# Exploring a minibinder's interface with a Bifidobacterium acetyltransferase

The target, a GCN5-like N-acetyltransferase from Bifidobacterium (possibly one domain of it): MGANATMFDMLVNLYDESLLDARIQESIPGQAGYSVVRTPGILADEVASFTEQEFSPMWASETRRSLYSTPSDSYAVVYDNHIVGFCAFNATAKGFFGPTGVHHDHRGKGLGRILLVNALLSLRQEGYAYAVIGGVNEAAGFYERTVHATRIPSSDKHSIYAHMGISF

The starting design, an 88-residue minibinder: SIRRLINLFFNVANSPAPLDDPDDAEDIEKISAKAAEIMREIIAWAKENGKPEEVIEHLERIARSLEEDPDIPNPSLEDQRVIYGLDD

The predicted pose of the binder on its target:
Amino acid sequence: MGANATMFDMLVNLYDESLLDARIQESIPGQAGYSVVRTPGILADEVASFTEQEFSPMWASETRRSLYSTPSDSYAVVYDNHIVGFCAFNATAKGFFGPTGVHHDHRGKGLGRILLVNALLSLRQEGYAYAVIGGVNEAAGFYERTVHATRIPSSDKHSIYAHMGISF
Amino acid sequence: SIRRLINLFFNVANSPAPLDDPDDAEDIEKISAKAAEIMREIIAWAKENGKPEEVIEHLERIARSLEEDPDIPNPSLEDQRVIYGLDD
């Protein structure tokens, strides 16, 4: 049995109970020193560099689409004047969430949840009722637990990635 | 098909990036093991395609790190350059 990881997309109802009373958060409850910001233009290149260095050039390429709009379709986490987390939305396509990530040393503090929720609330503010979390693999449980996302049927074979000629 | 394996590797290896719950440790361990499996397939391909020994040794260090320390950070910039260089 070889390495047969399968990517798929997930659907989020932006009016789900998990998001109904949620608000944009700019700090981390109980964690001093963290700021969460809608990524400003002055930090765009720094977020792109962080993404490439910590994750991959593919993620950095996709994230740049969201970083260079005004306002950005990105949130970043700043700690001690360094970028330690990010997310993009409207990057793969309109209404999509991802890529997203938190620096290894800063995990376990709720940063990923806040990035996800802030982005989804921003998509809801734009008028979306549903959002897509694209290209999910082994992290599906996180999205299921956090925002009750559900797998989009057949997206492992018929997806925007397959249509764009990207083979997985 | 090496490009497919490389893309799959990074997609899996970066899957822990949003995980931030203390109860996520079991999922992180599974993700690291899966990434290591894919890296072992990449290593097999590299050997069959005559890649330099120092490249294969680098890839084996990546696989061992994923197998032995599931908390290992996402691939470094140097690791990325070596892995993507296989598609040349």

The binder's first helix lay against a largely nonpolar target patch formed by Phe55, Met58, Trp59 and Phe168. The following loop ran past the target's Phe142 and Gly110, while the second helix reached from its Arg145 to its N-terminus. Later parts of the binder met the target's His104 and the stretch from Glu52 to Pro57.

All structures and binding effects here are computed estimates, not measurements. Each mutant was built on and compared with the best design so far, the baseline.

## 1. P16R

Pro16, near the end of the binder's first helix, only grazed the target's Arg107. The P16R complex was predicted to be tighter than the starting one, and it became the baseline.

Arg16 made equally little contact, so a direct interaction does not explain the gain. Removing proline may have eased the backbone at the helix end.

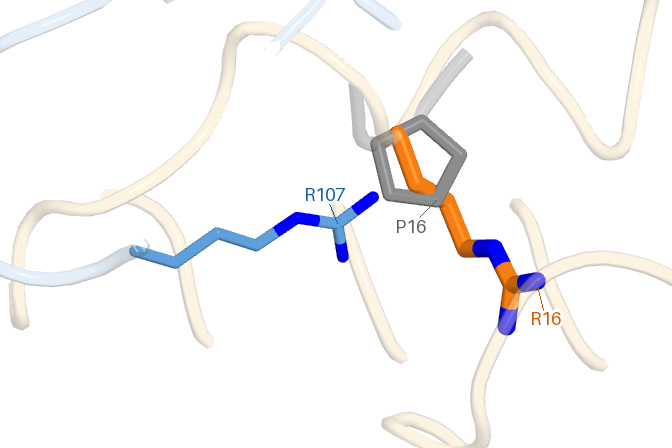
P16R beside target Arg107, with the old side chain in gray, the new one in orange and the target in blue. Here and below, any dashes link polar atoms that lie close in one sampled model; the text follows the consensus of the predictions, so the two can differ.

## 2. A17E

The binder's Ala17 nestled against target Phe55, Trp59 and Gly101, and its backbone hydrogen-bonded to that of Val102. Predicted affinity decreased with A17E, so the baseline stood.

Glu17 kept Phe55 and Gly101 but lost Trp59 and the backbone bond. A charged group may be costly in this snug spot.

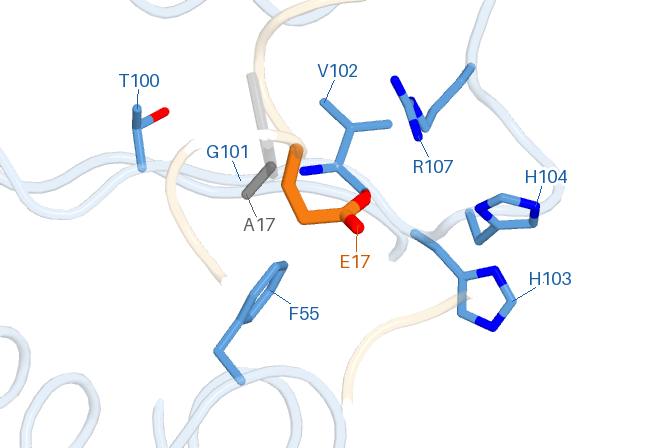
A17E with target Phe55, Gly101, Val102 and their neighbors.

## 3. A17Q+L19F

Ala17 had the same partners as before, and the binder's Leu19 rested on target Phe142. Together, these substitutions were predicted to be roughly neutral for binding, and neither was kept.

Gln17 lost the same contacts as Glu17, while Phe19 added target Ala139. Either an uncharged residue is easier to accommodate at 17, or the phenylalanine offset a loss.

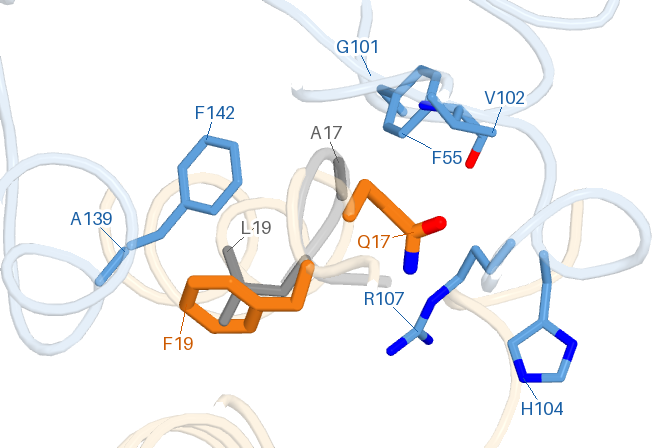
A17Q+L19F with target Phe55, Gly101, Val102, Ala139 and Phe142.

## 4. N11E

In the baseline, Asn11 of the first helix only brushed target Met7, Met58, Trp59, Asn137 and Phe168. The N11E variant was modelled to bind more tightly and became the new baseline.

Glu11 lay against Met58 and Phe168 and hydrogen-bonded to Trp59. Its extra methylene probably lets it cover nonpolar surface while offering a carboxylate to the indole NH.

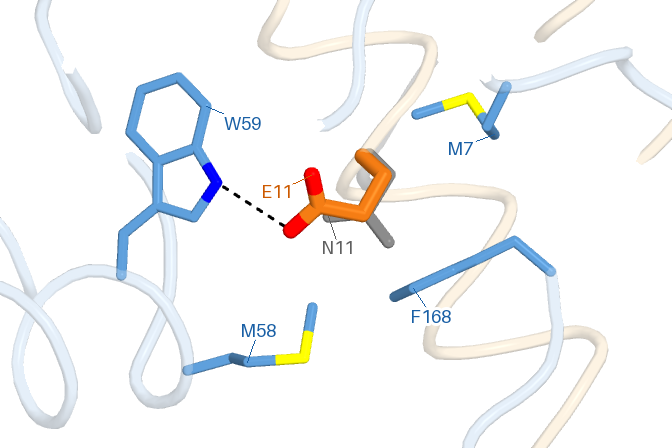
N11E among target Met7, Met58, Trp59 and Phe168.

## 5. F10Y

The binder's Phe10 leaned on target Ser56. Computed affinity fell with F10Y, and the substitution was dropped.

Tyr10 still touched Ser56, with no hydrogen bond to the target to pay for its hydroxyl. Binder Ala17, Pro18 and Ile31 each lost contact with a partner, hinting at a shifted fit.

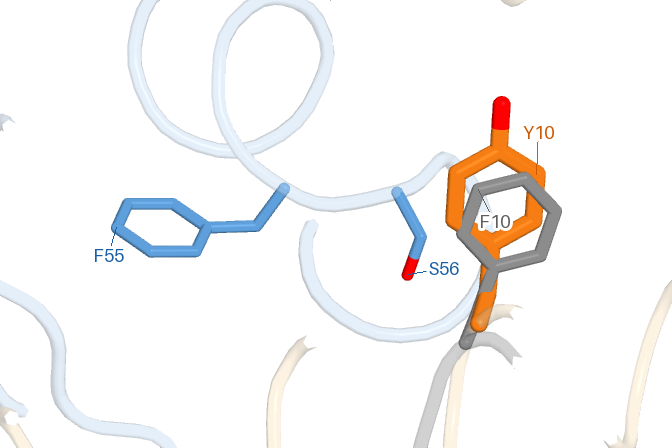
F10Y beside target Phe55 and Ser56.

## 6. E11I

Glu11 had been touching target Met58 and Phe168 and bonding to Trp59. E11I was predicted to be detrimental, so glutamate stayed.

Ile11 contacted Met7, Met58 and Phe168, but its side chain cannot hydrogen-bond. Hydrophobic contact alone apparently did not replace what glutamate offered.

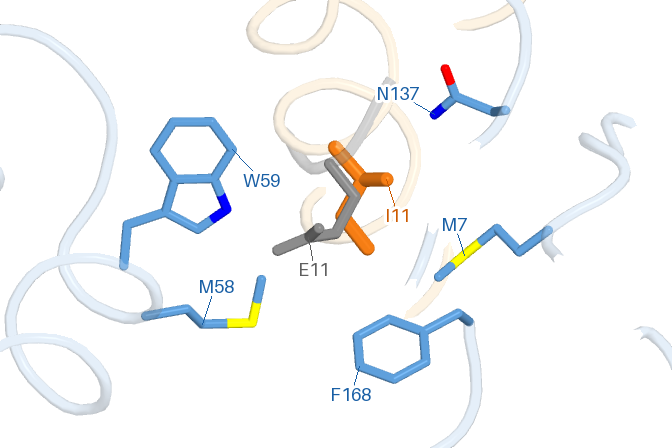
E11I with target Met7, Met58, Trp59, Asn137 and Phe168.

## 7. L5I+E37D

The binder's Leu5 and Glu37, in the first and second helices, both skimmed target Ala3. The double mutant was expected to bind less tightly and was set aside.

Neither new residue kept a lasting target contact. Binder Lys34 also traded its bond to the target's Asn4 backbone for a salt bridge with Glu138. Both replacements are weaker helix formers, which may have mattered, but their effects cannot be separated.

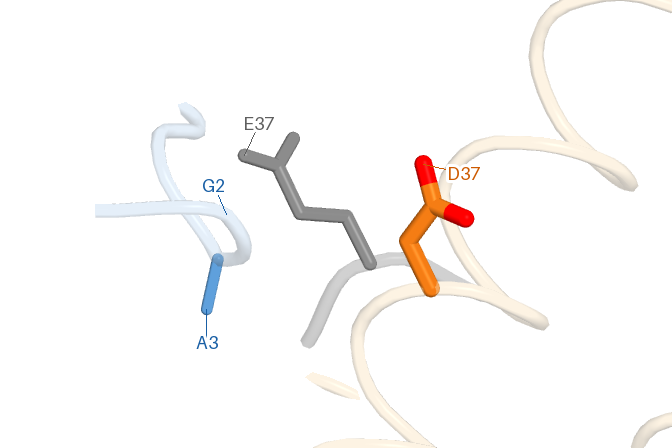
E37D near target Gly2 and Ala3.

## 8. D24L

Asp24, in the binder's second helix, formed a salt bridge with target Arg145. Predicted affinity dropped sharply with D24L, and the baseline was retained.

The mutant could not be placed reliably on the target, so its contacts are unknown. Leucine cannot pair with arginine's charge, suggesting that the salt bridge was an important anchor.

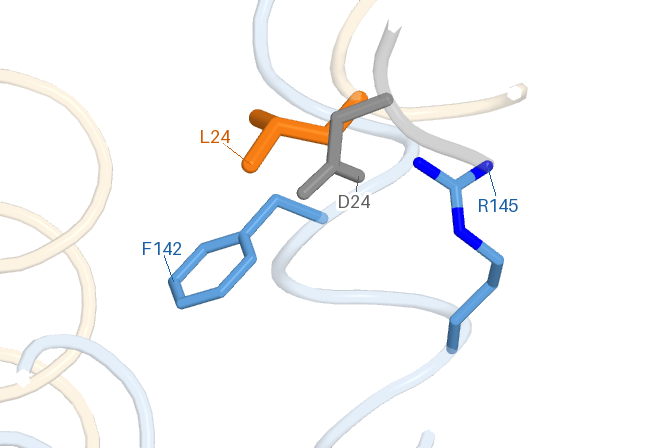
D24L, laid onto the earlier design's pose, with target Phe142 and Arg145.

## 9. F10Y+D20K

Phe10 rested on target Ser56. The binder's loop residue Asp20 touched Arg107 and Gly110 and hydrogen-bonded to the backbone of Gly110, Leu111 and Gly112. The pair was predicted to be strongly detrimental and was discarded.

Tyr10 stayed on Ser56, but Lys20 made only a backbone bond with Gly108. F10Y alone had cost less, implicating D20K. These target residues begin a helix, where exposed backbone NH groups generally suit a carboxylate far better than a positive charge.

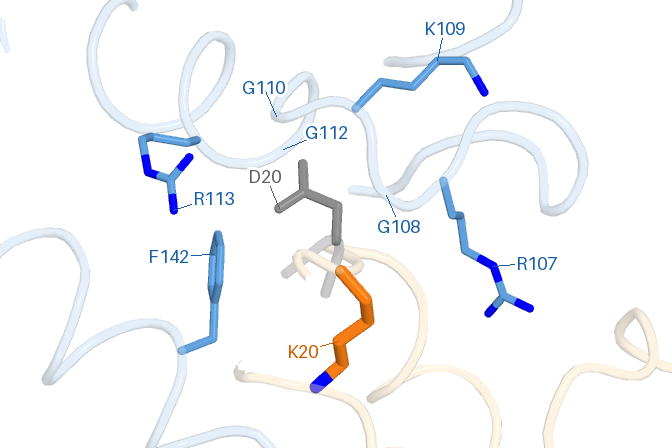
D20K beside target Arg107, Gly108, Lys109, Gly110 and Gly112.

## 10. P18V+D27E

The binder's Pro18 sat against target Thr100 and Phe142, and its Asp27 paired with Arg145. The modelled complex was tighter with P18V+D27E, and both were carried forward.

Val18 kept proline's partners and added Gly112, while Glu27 preserved the salt bridge and reached Gly141. Each may have filled the interface a little better, though neither was tested alone.

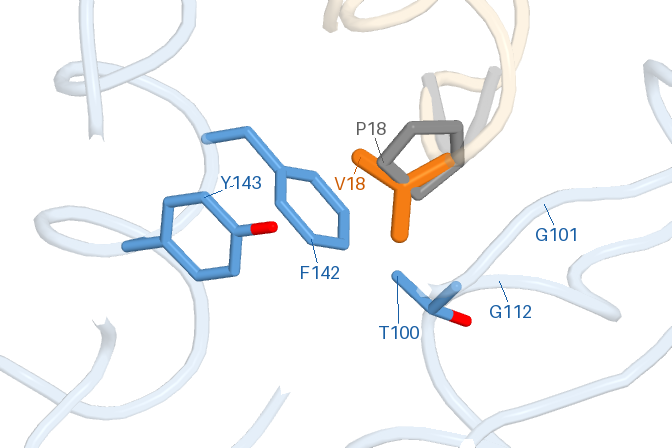
P18V among target Thr100, Gly101, Gly112, Phe142 and Tyr143.

## 11. P73R+Q80K

Pro73, in a later binder loop, touched target His104, and Gln80 in the fourth helix bonded to the backbone of target Gln53. Computed affinity increased, making this mutant the baseline.

Arg73 retained His104 and formed a salt bridge with Asp105. Lys80 hydrogen-bonded to the backbone of Glu52, Gln53 and Phe55, at a helix end where exposed carbonyls should welcome a positive charge. Either substitution, or both, could account for the gain.

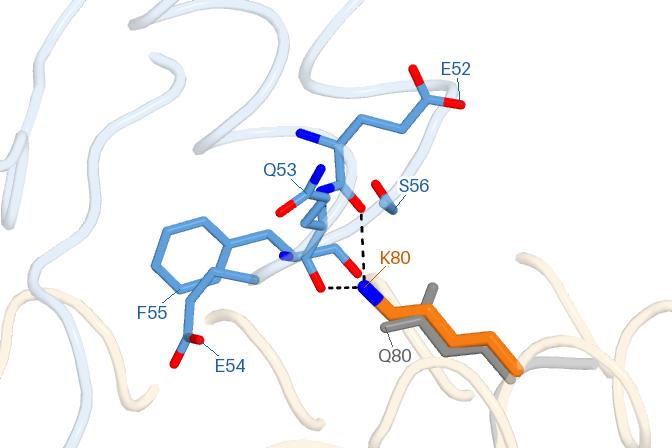
Q80K with the target stretch from Glu52 to Ser56.

## 12. K34V

Lys34, in the binder's second helix, bonded to the target's Asn4 backbone and touched Ala5. K34V was predicted to be about neutral and was not adopted.

Val34 kept Ala5 without the hydrogen bond, which suggests that this bond contributed little.

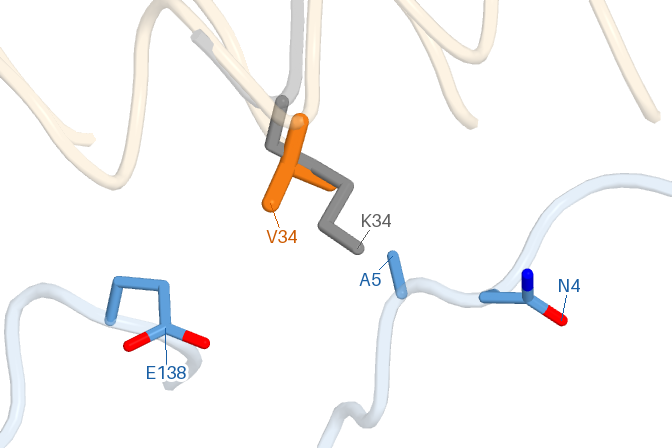
K34V near target Asn4, Ala5 and Glu138.

## 13. E11N+K34V

In the baseline, Glu11 bonded to target Trp59 and touched Phe168, while Lys34 met Asn4 and Ala5. The double mutant was predicted to bind less tightly, so the baseline held.

Asn11 kept the Trp59 bond but lost Phe168, and Val34 again touched only Ala5. Since K34V alone was neutral, the return to asparagine was the likelier cause.

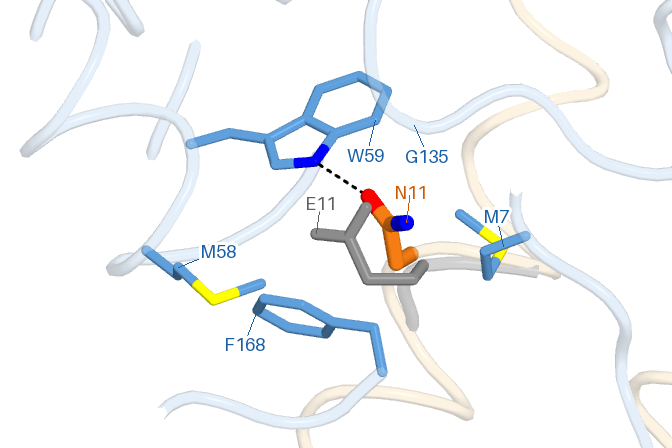
E11N with target Met7, Met58, Trp59 and Phe168.

## 14. E11N

Here Glu11, the partner of target Trp59 and Phe168, was replaced by itself. Modelled affinity decreased greatly, and the substitution was rejected.

Asn11 touched only Met7, consistent with a shorter, neutral side chain holding this patch less well. The contacts do not clearly explain why the loss was milder alongside K34V.

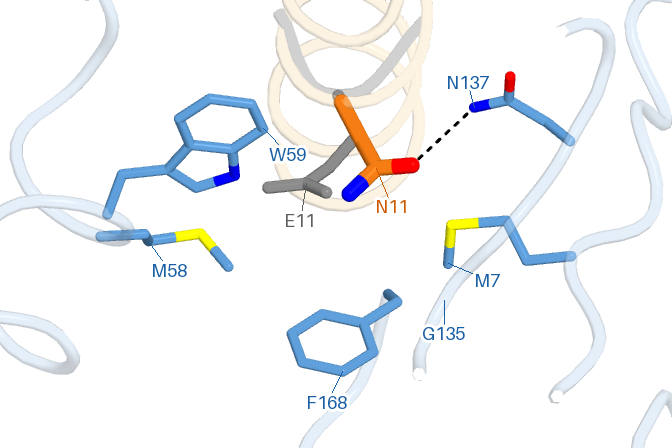
E11N amid target Met7, Met58, Trp59, Asn137 and Phe168.

## 15. E11N+M39L

This mutant changed Glu11, with its Trp59 and Phe168 contacts, and the binder's Met39, which had no lasting target partner. The combination was predicted to be highly detrimental and was not kept.

Leu39 made no persistent target contact either. Asn11 touched Met7 and retained both of glutamate's partners, so those contacts alone cannot explain the preference. Glutamate's charge or greater helix propensity may also matter.

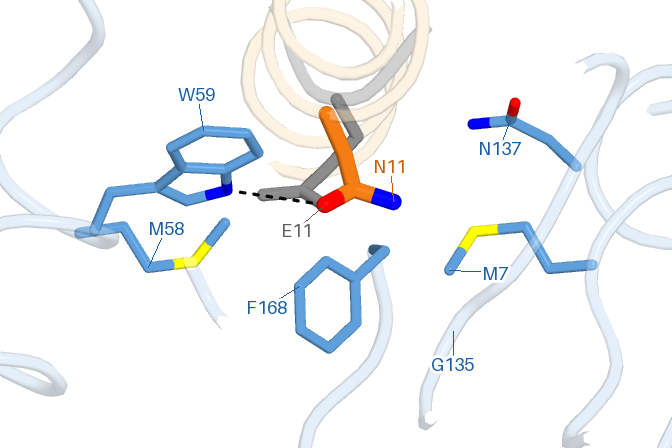
E11N from the E11N+M39L mutant, with target Met7, Trp59 and Phe168.

## 16. E11N+R81E

Glu11 was again taken from its place against Trp59 and Phe168, along with the binder's Arg81, which made no regular target contact. The complex was expected to be much weaker, leaving the baseline unchanged.

Asn11 turned to target Met7 and Asn137, and Glu81 found no partner. The loss resembled that of E11N alone, revealing little about position 81.

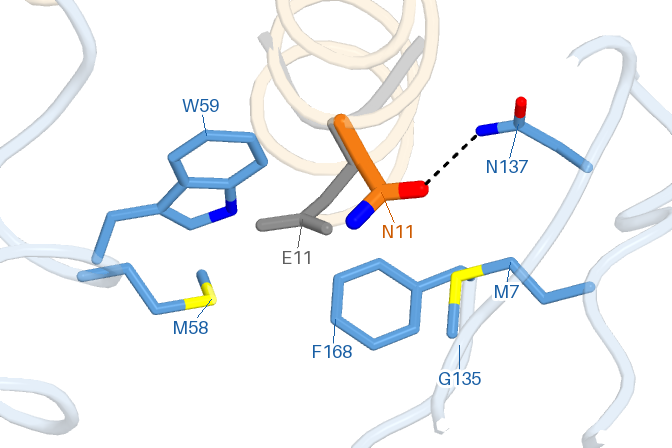
E11N from the E11N+R81E mutant, with target Met7, Trp59, Asn137 and Phe168.

## 17. D23G+E27K

The binder's Asp23 lay at the fringe of target Arg145, and its Glu27 formed a salt bridge with that arginine. Predicted affinity declined, and neither substitution was retained.

Both new residues lacked stable target contacts. Lysine probably repelled Arg145, and glycine may have loosened the helix, but their shares are unknown.

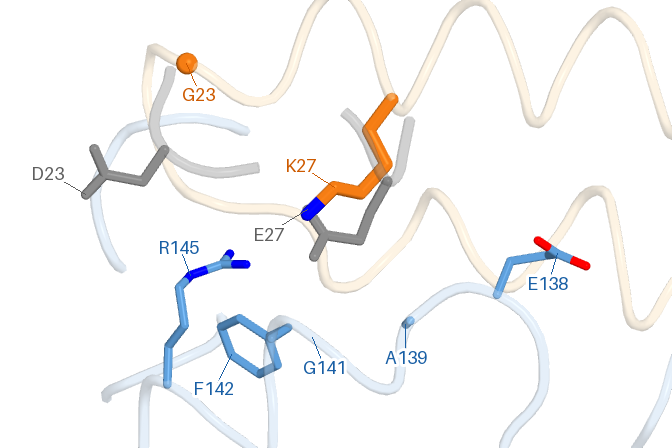
D23G+E27K near target Glu138, Gly141, Phe142 and Arg145.

## What this target wants from a binder

The best design carried N11E+P16R+P18V+D27E+P73R+Q80K. It was predicted to bind far better than the start, with a confidently modelled interface.

Its sequence: SIRRLINLFFEVANSRAVLDDPDDAEEIEKISAKAAEIMREIIAWAKENGKPEEVIEHLERIARSLEEDPDIRNPSLEDKRVIYGLDD

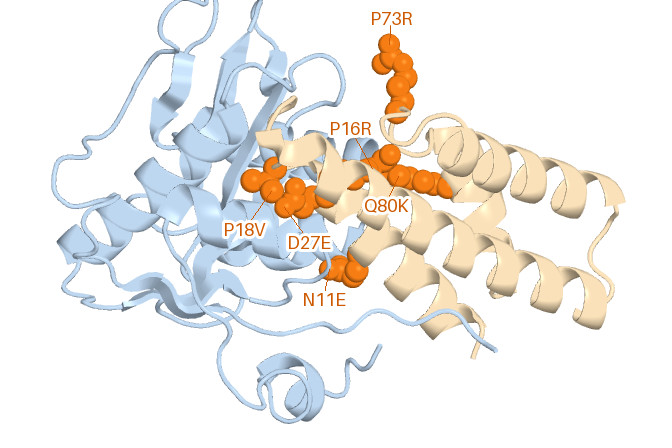
The final complex, with the target in pale blue, the binder in pale orange and the changed side chains as orange spheres.

The predictions favor acidic binder residues at three places. Glutamate at 11 suited the target's Trp59 and Phe168 better than asparagine or isoleucine. Aspartate at 20 met the target backbone around Gly110, and carboxylates at 24 and 27 paired with target Arg145.

Between these anchors, the modelled interface used a small alanine at 17 and hydrophobic residues at 18 and 19 against target Phe142. Positive residues at 73 and 80 faced target Asp105 and the backbone around Gln53. The substitutions at 18 and 27, like those at 73 and 80, were favored only as pairs. Position 34 tolerated valine.

The predictions argue against proline at 16, glutamate at 17 and tyrosine at 10. Above all, they disfavor giving up the acidic anchors, whether for a neutral side chain or for lysine.